Engineer: The target is a MerR family transcriptional regulator from Actinomycetes: MASNARGVFAISVAAEMASMEIQNLRVYERRGLIQPDRTAGGTRLYSPDDVDRLRRIGDLLEEGLNLVGIRHVLALEEEVAHLRRKLGR

The starting antibody Fv, numbered sequentially along each chain, is: VH: QVQLVQSGAEVKKPGASVKVSCKASGYFFLAYYIHWVRQAPGQGLEWMGYIYGANGPAKYAQNFQDRVTMTRDTSISTAYMELSRLRSDDTAVYYCARPDEESEILWILAYWGQGTTVTVSS VL: DIVMSQSPSSLSASVGDRVTITCKSSQSLLDGFDGKNALAWYQQKPGKSPKLLIYWASTRASGVPDRFSGSGSGTDFTLTISSLQPEDFATYYCQQVFNGPTFGQGTKLEIK

Analyst: All structures and binding outcomes here are computed predictions, and none comes from an experiment.

Engineer: The first candidate is heavy-chain Y33N, in CDR-H1. What does the tyrosine touch, and how does the substitution fare?

Analyst: It lies against target G32 and Q35, hydrogen bonding to Q35 and the G32 backbone. Asparagine is predicted to impair binding, so the starting design remains the parent sequence. No reliable pose emerges, but a short amide probably cannot fill the space the ring leaves.

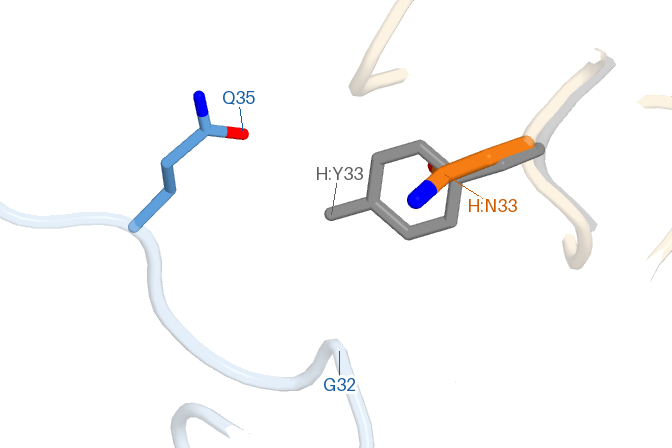
Heavy-chain Y33N beside target G32 and Q35, with the old side chain gray, the new one orange and target residues blue. The close-ups each come from a single predicted structure, whose polar contacts are dashed; the text goes by what most predictions agree on, which may be fewer bonds.

Engineer: What about light-chain A38L, in CDR-L1?

Analyst: The alanine has no consistent contact with the target. This candidate ranks higher and becomes the parent sequence. Leucine reaches target R30, and that added packing seems to outweigh the packing lost between heavy-chain A31 and target R71.

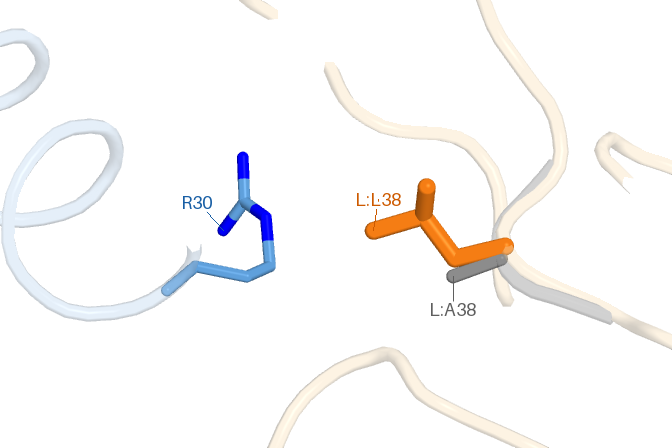
Light-chain A38L near target R30, with the old binder overlaid on the new pose.

Engineer: How does heavy-chain Y33L do?

Analyst: It replaces the tyrosine that packs and hydrogen bonds at target G32 and Q35. The candidate ranks far lower and is dropped. Its pose is too uncertain to read contacts from, though the result suggests that hydrophobicity alone is no substitute for a flat ring.

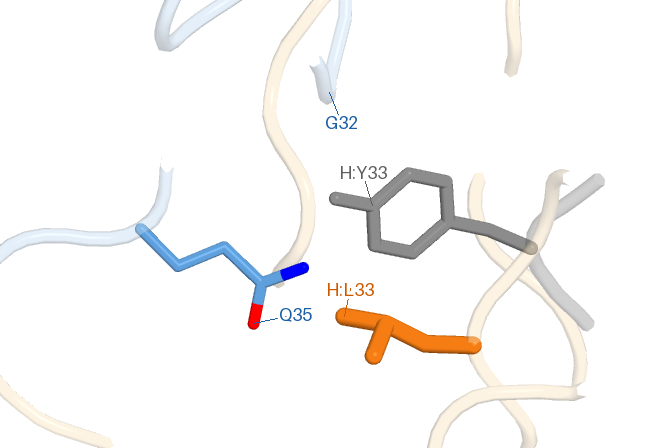
Heavy-chain Y33L with target G32 and Q35.

Engineer: And heavy-chain Y33S, at that same contact with target G32 and Q35?

Analyst: Serine is expected to hurt, so tyrosine stays. The small side chain finds no stable partner. Heavy-chain Y52 and K59 gain hydrogen bonds to the backbones of target G32 and Q35, respectively, while heavy-chain N55 loses its bond to target E78. The neighbours apparently cannot make up for the missing ring.

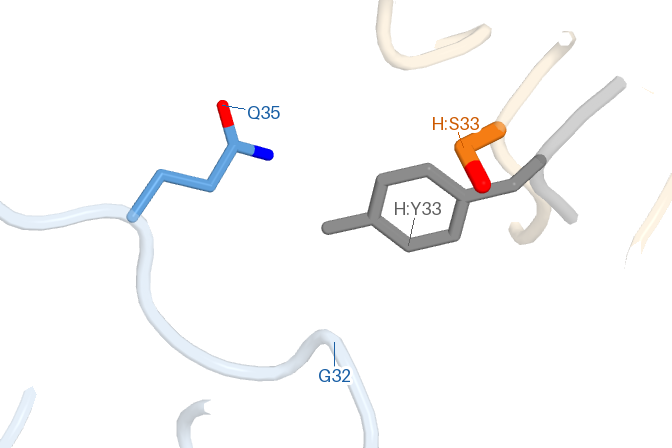
Heavy-chain Y33S with target G32 and Q35.

Engineer: What happens with heavy-chain A31P, also in CDR-H1?

Analyst: The alanine touches target H72, and its backbone hydrogen bonds to target R71. Predicted binding is about the same, and the substitution is not adopted. Proline keeps those contacts and adds packing against target R71 and A75, while heavy-chain Y52 bonds to the R71 backbone. These gains may be offset by lost contacts between heavy-chain N55 and target E78, and between heavy-chain E101 and target V68.

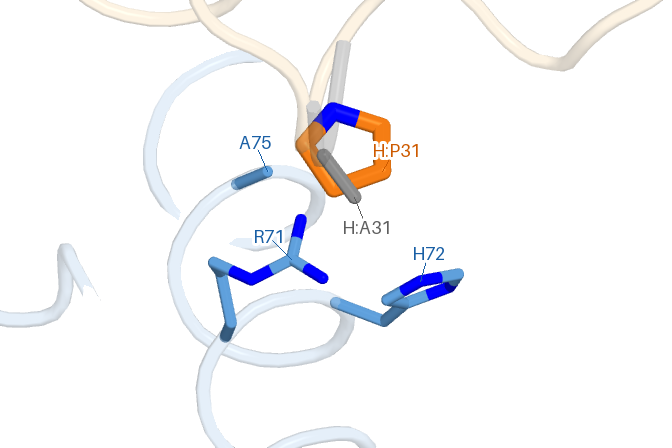
Heavy-chain A31P among target R71, H72 and A75.

Engineer: How does heavy-chain I105Y, in CDR-H3, compare?

Analyst: The isoleucine only grazes target R30. Tyrosine is predicted to impair binding and is set aside. It rests against target R30 and R31, and heavy-chain A31 regains its packing with target R71, but heavy-chain E101 loses both its salt bridge to R71 and its contact with target V68. The bulky ring may shift the loop, gaining local contact at a neighbour's expense.

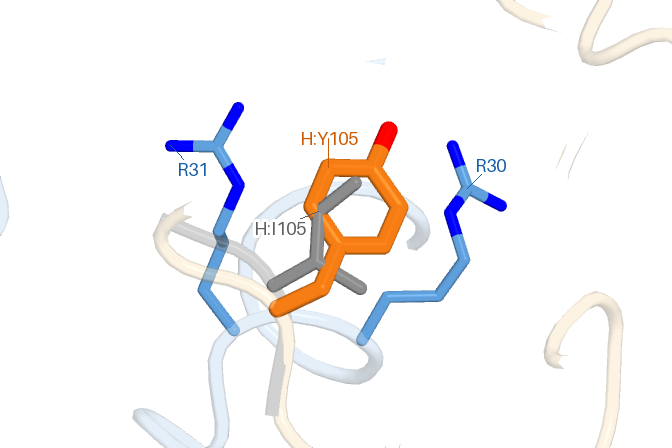
Heavy-chain I105Y beside target R30 and R31.

Engineer: What does light-chain N99D do in CDR-L3?

Analyst: The asparagine makes no lasting target contact. Aspartate is expected to help, and it joins A38L in the parent sequence. It forms salt bridges with R38 and R44 on the target's strands. Since its size hardly differs, charge is the likely reason. Elsewhere, heavy-chain Y52 and K59 gain hydrogen bonds to the target backbone at R71 and Q35, while heavy-chain N55 and E101 lose contacts with target E78 and V68.

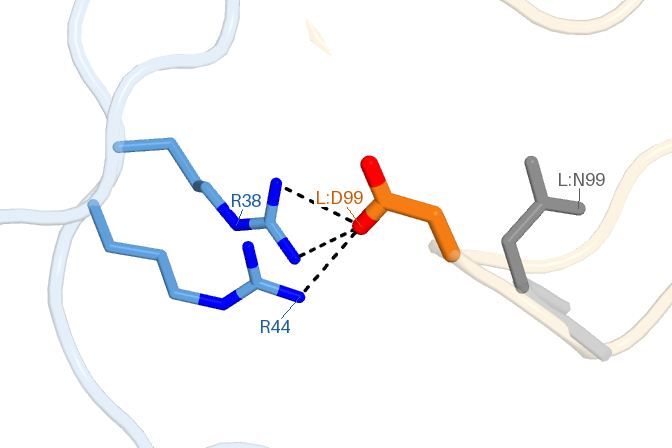
Light-chain N99D with target R38 and R44.

Engineer: What about light-chain D31E, in CDR-L1?

Analyst: The aspartate forms a salt bridge with target R30. Glutamate is predicted to improve binding and is carried forward. It pairs with both target R30 and R31 and packs against V27 and R30, probably because the extra methylene carries the charge farther. Nearby, the light-chain F98 backbone bonds to target R30, light-chain F33 meets target L67, and heavy-chain I105 settles against target R31. Heavy-chain E104 gives up its packing and salt bridge with that arginine.

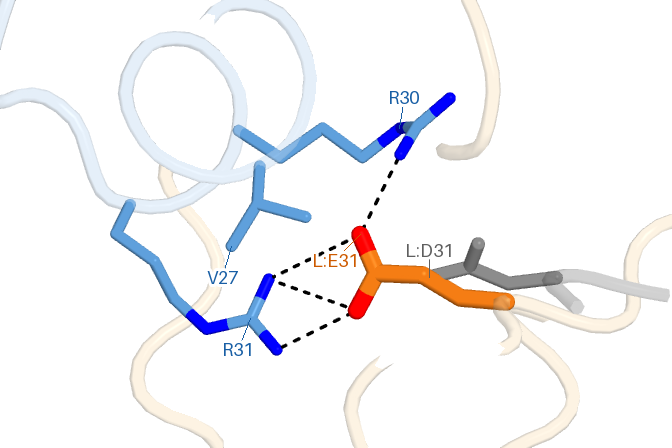
Light-chain D31E among target V27, R30 and R31.

Engineer: With that isoleucine now against target R31, how does heavy-chain I105M fare?

Analyst: It ranks about level with the parent sequence, which keeps isoleucine. Methionine touches both target R30 and R31 without evident benefit. A flexible chain may be easier to accommodate than the tyrosine ring, although the two substitutions have different parent sequences.

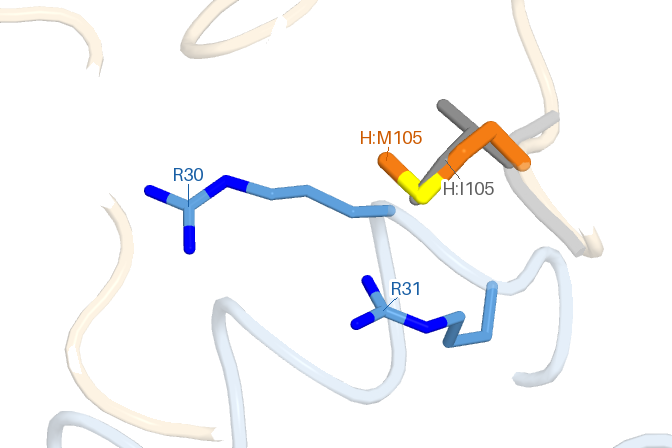
Heavy-chain I105M beside target R30 and R31.

Engineer: And heavy-chain N55Q, in CDR-H2?

Analyst: The asparagine rests against target H82 and hydrogen bonds to it. Glutamine is expected to make little difference and is not retained. It lacks that bond but packs against target E78 as well as H82, which looks like an even trade.

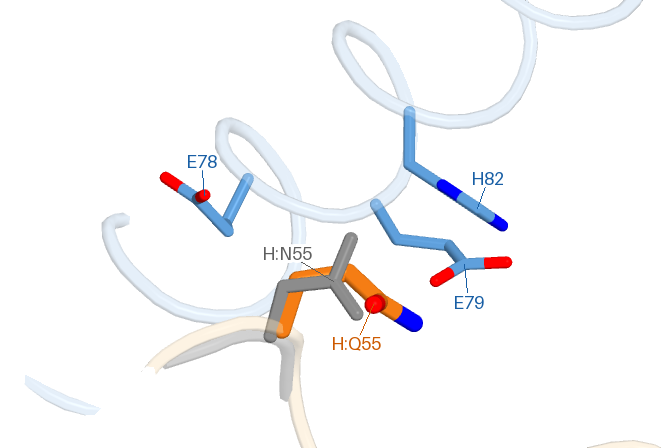
Heavy-chain N55Q near target E78, E79 and H82.

Engineer: What happens with light-chain D99N?

Analyst: This returns to the starting residue where aspartate pairs with target R38 and R44. It is predicted to impair binding severely, so aspartate stays. Asparagine holds neither arginine, and packing also disappears between heavy-chain W107 and target E29, and between light-chain E31 and target V27. The charge may therefore help seat other loops too.

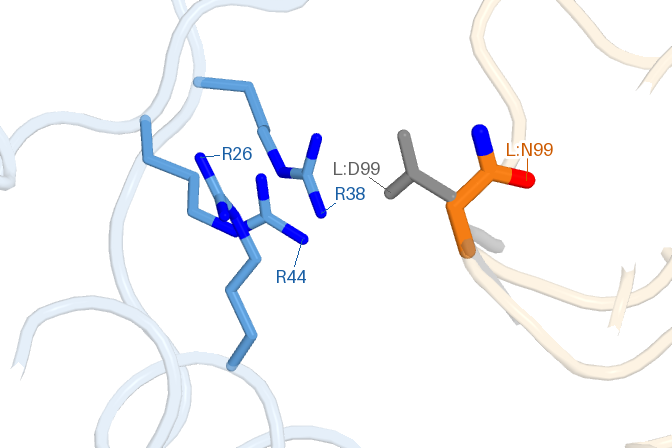
Light-chain D99N with target R26, R38 and R44.

Engineer: How about heavy-chain N55R, where asparagine packs and hydrogen bonds at target H82?

Analyst: The ranking barely moves, and the parent sequence stands. Arginine preserves both interactions but brings its positive charge close to target R85. With glutamine also neutral, this position seems tolerant of different polar side chains.

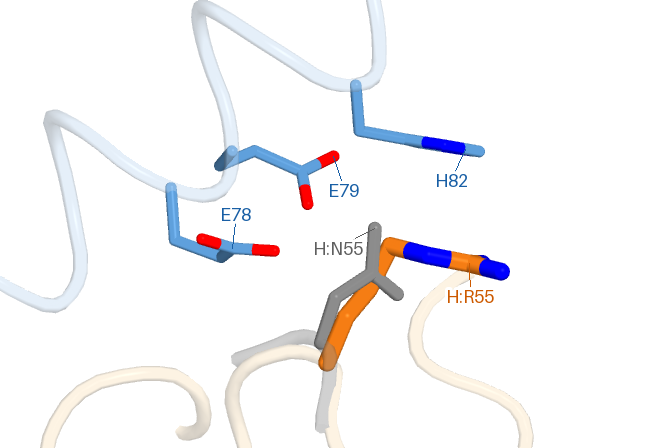
Heavy-chain N55R near target E78, E79 and H82.

Engineer: What does light-chain D34Q do in CDR-L1?

Analyst: In this parent sequence, the aspartate has a salt bridge to target R31. Predicted binding is essentially unchanged, so aspartate remains. Glutamine hydrogen bonds to the same arginine, and light-chain D99 gains a salt bridge to target R26. Together these may compensate for the lost charge.

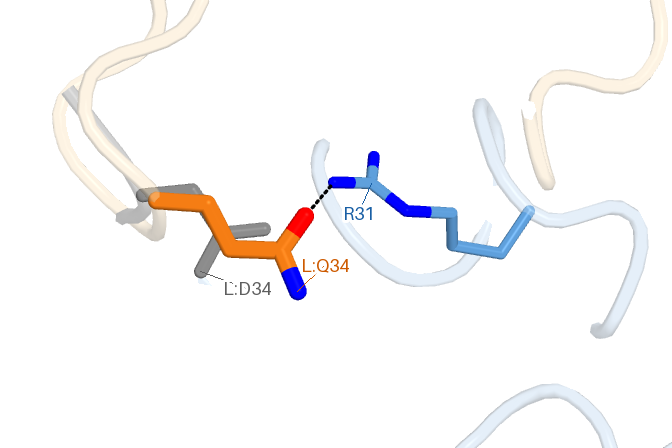
Light-chain D34Q beside target R31.

Engineer: And heavy-chain E104S, in CDR-H3?

Analyst: The glutamate currently leans on target V68. Serine is expected neither to help nor to hurt, and is left out. It only brushes target R30, R31 and V68. Having already lost its salt bridge with the arrival of light-chain E31, heavy-chain E104 probably contributes little.

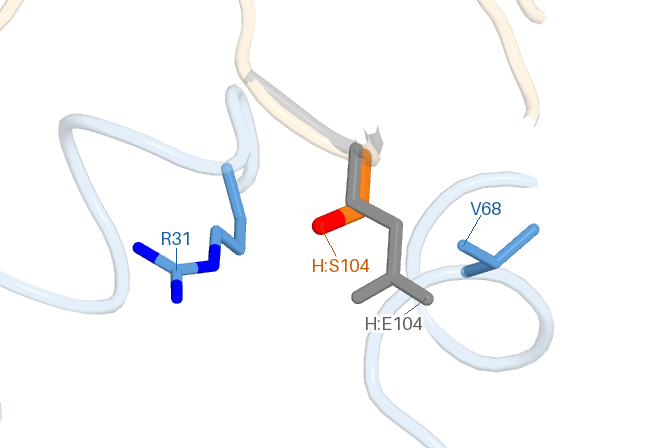
Heavy-chain E104S with target R31 and V68.

Engineer: How does light-chain E31I compare?

Analyst: That glutamate packs against target V27 and R30 and forms salt bridges with R30 and R31. The candidate ranks much lower, and glutamate is kept. Isoleucine scarcely reaches target R30. Heavy-chain E104 returns to target R31 and heavy-chain T74 bonds to target E79, but heavy-chain Y50 and K59 lose their packing against target Q35, and K59 loses its salt bridge to target D37. Across aspartate, glutamate and isoleucine, this site appears to reward negative charge combined with reach.

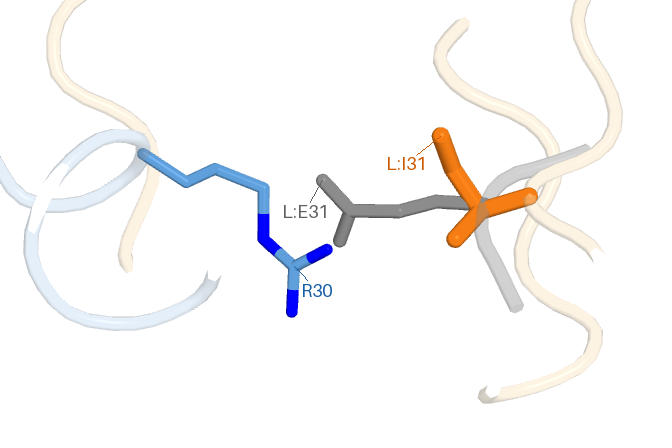
Light-chain E31I near target R30, with the old binder overlaid on the new pose.

Engineer: What about heavy-chain Y33F?

Analyst: The tyrosine still packs and hydrogen bonds at target G32 and Q35. Phenylalanine ranks about the same and is not adopted. It keeps the packing without the hydrogen bonds. Heavy-chain L106 gains packing with target R30, while heavy-chain Y52 loses its bond to the target R71 backbone. Set beside asparagine, leucine and serine, this suggests that the ring matters much more than the hydroxyl.

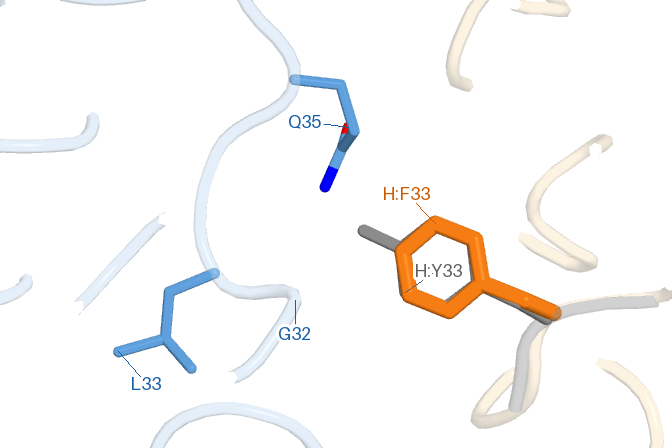
Heavy-chain Y33F with target G32, L33 and Q35.

Engineer: How does heavy-chain A31P fare in the current parent sequence?

Analyst: As before, alanine touches target H72 and bonds through its backbone to target R71. This time proline is predicted to improve binding, and it is kept. Its contacts match alanine's, so they do not explain the gain. Proline may stiffen the loop in a useful shape, and its earlier neutral result suggests that the benefit depends on the surrounding sequence.

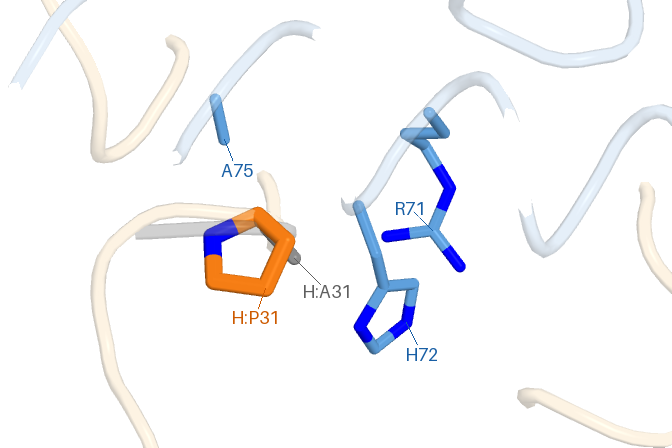
Heavy-chain A31P among target R71, H72 and A75.

Engineer: Which design ranks highest overall?

Analyst: It combines heavy-chain A31P with light-chain D31E+A38L+N99D. It ranks far higher than the start, and its interface is modelled with confidence. Its sequence is: VH: QVQLVQSGAEVKKPGASVKVSCKASGYFFLPYYIHWVRQAPGQGLEWMGYIYGANGPAKYAQNFQDRVTMTRDTSISTAYMELSRLRSDDTAVYYCARPDEESEILWILAYWGQGTTVTVSS VL: DIVMSQSPSSLSASVGDRVTITCKSSQSLLEGFDGKNLLAWYQQKPGKSPKLLIYWASTRASGVPDRFSGSGSGTDFTLTISSLQPEDFATYYCQQVFDGPTFGQGTKLEIK

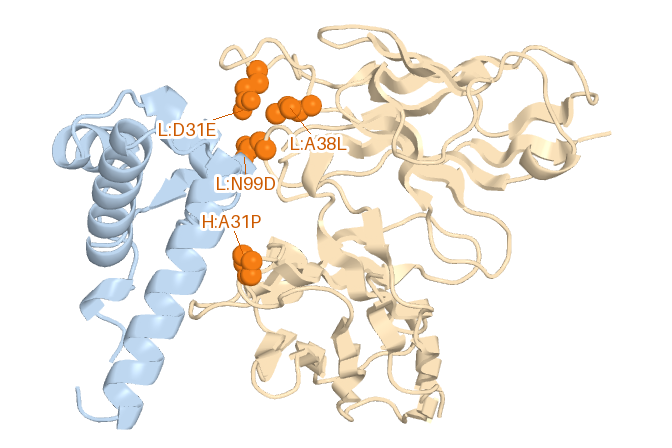
The final complex, with the target pale blue, the binder pale orange and side chains that differ from the start as orange spheres.

Engineer: So what does this target want from a binder?

Analyst: The predictions favor well-placed acids facing its arginines: aspartate at light-chain 99 for target R38 and R44, and glutamate at light-chain 31 for target R30 and R31. They also favor an aromatic ring at heavy-chain 33 over target G32 and Q35, and leucine at light-chain 38 against target R30. With those in place, proline is preferred at heavy-chain 31, beside target R71 and H72.

Not every acid matters equally, since light-chain 34 accepts glutamine and heavy-chain 104 accepts serine. Heavy-chain 55 likewise tolerates glutamine or arginine, and heavy-chain 105 tolerates methionine. The predictions argue against removing the charge at light-chain 31 or 99, giving up the ring at heavy-chain 33, or placing a bulky tyrosine at heavy-chain 105.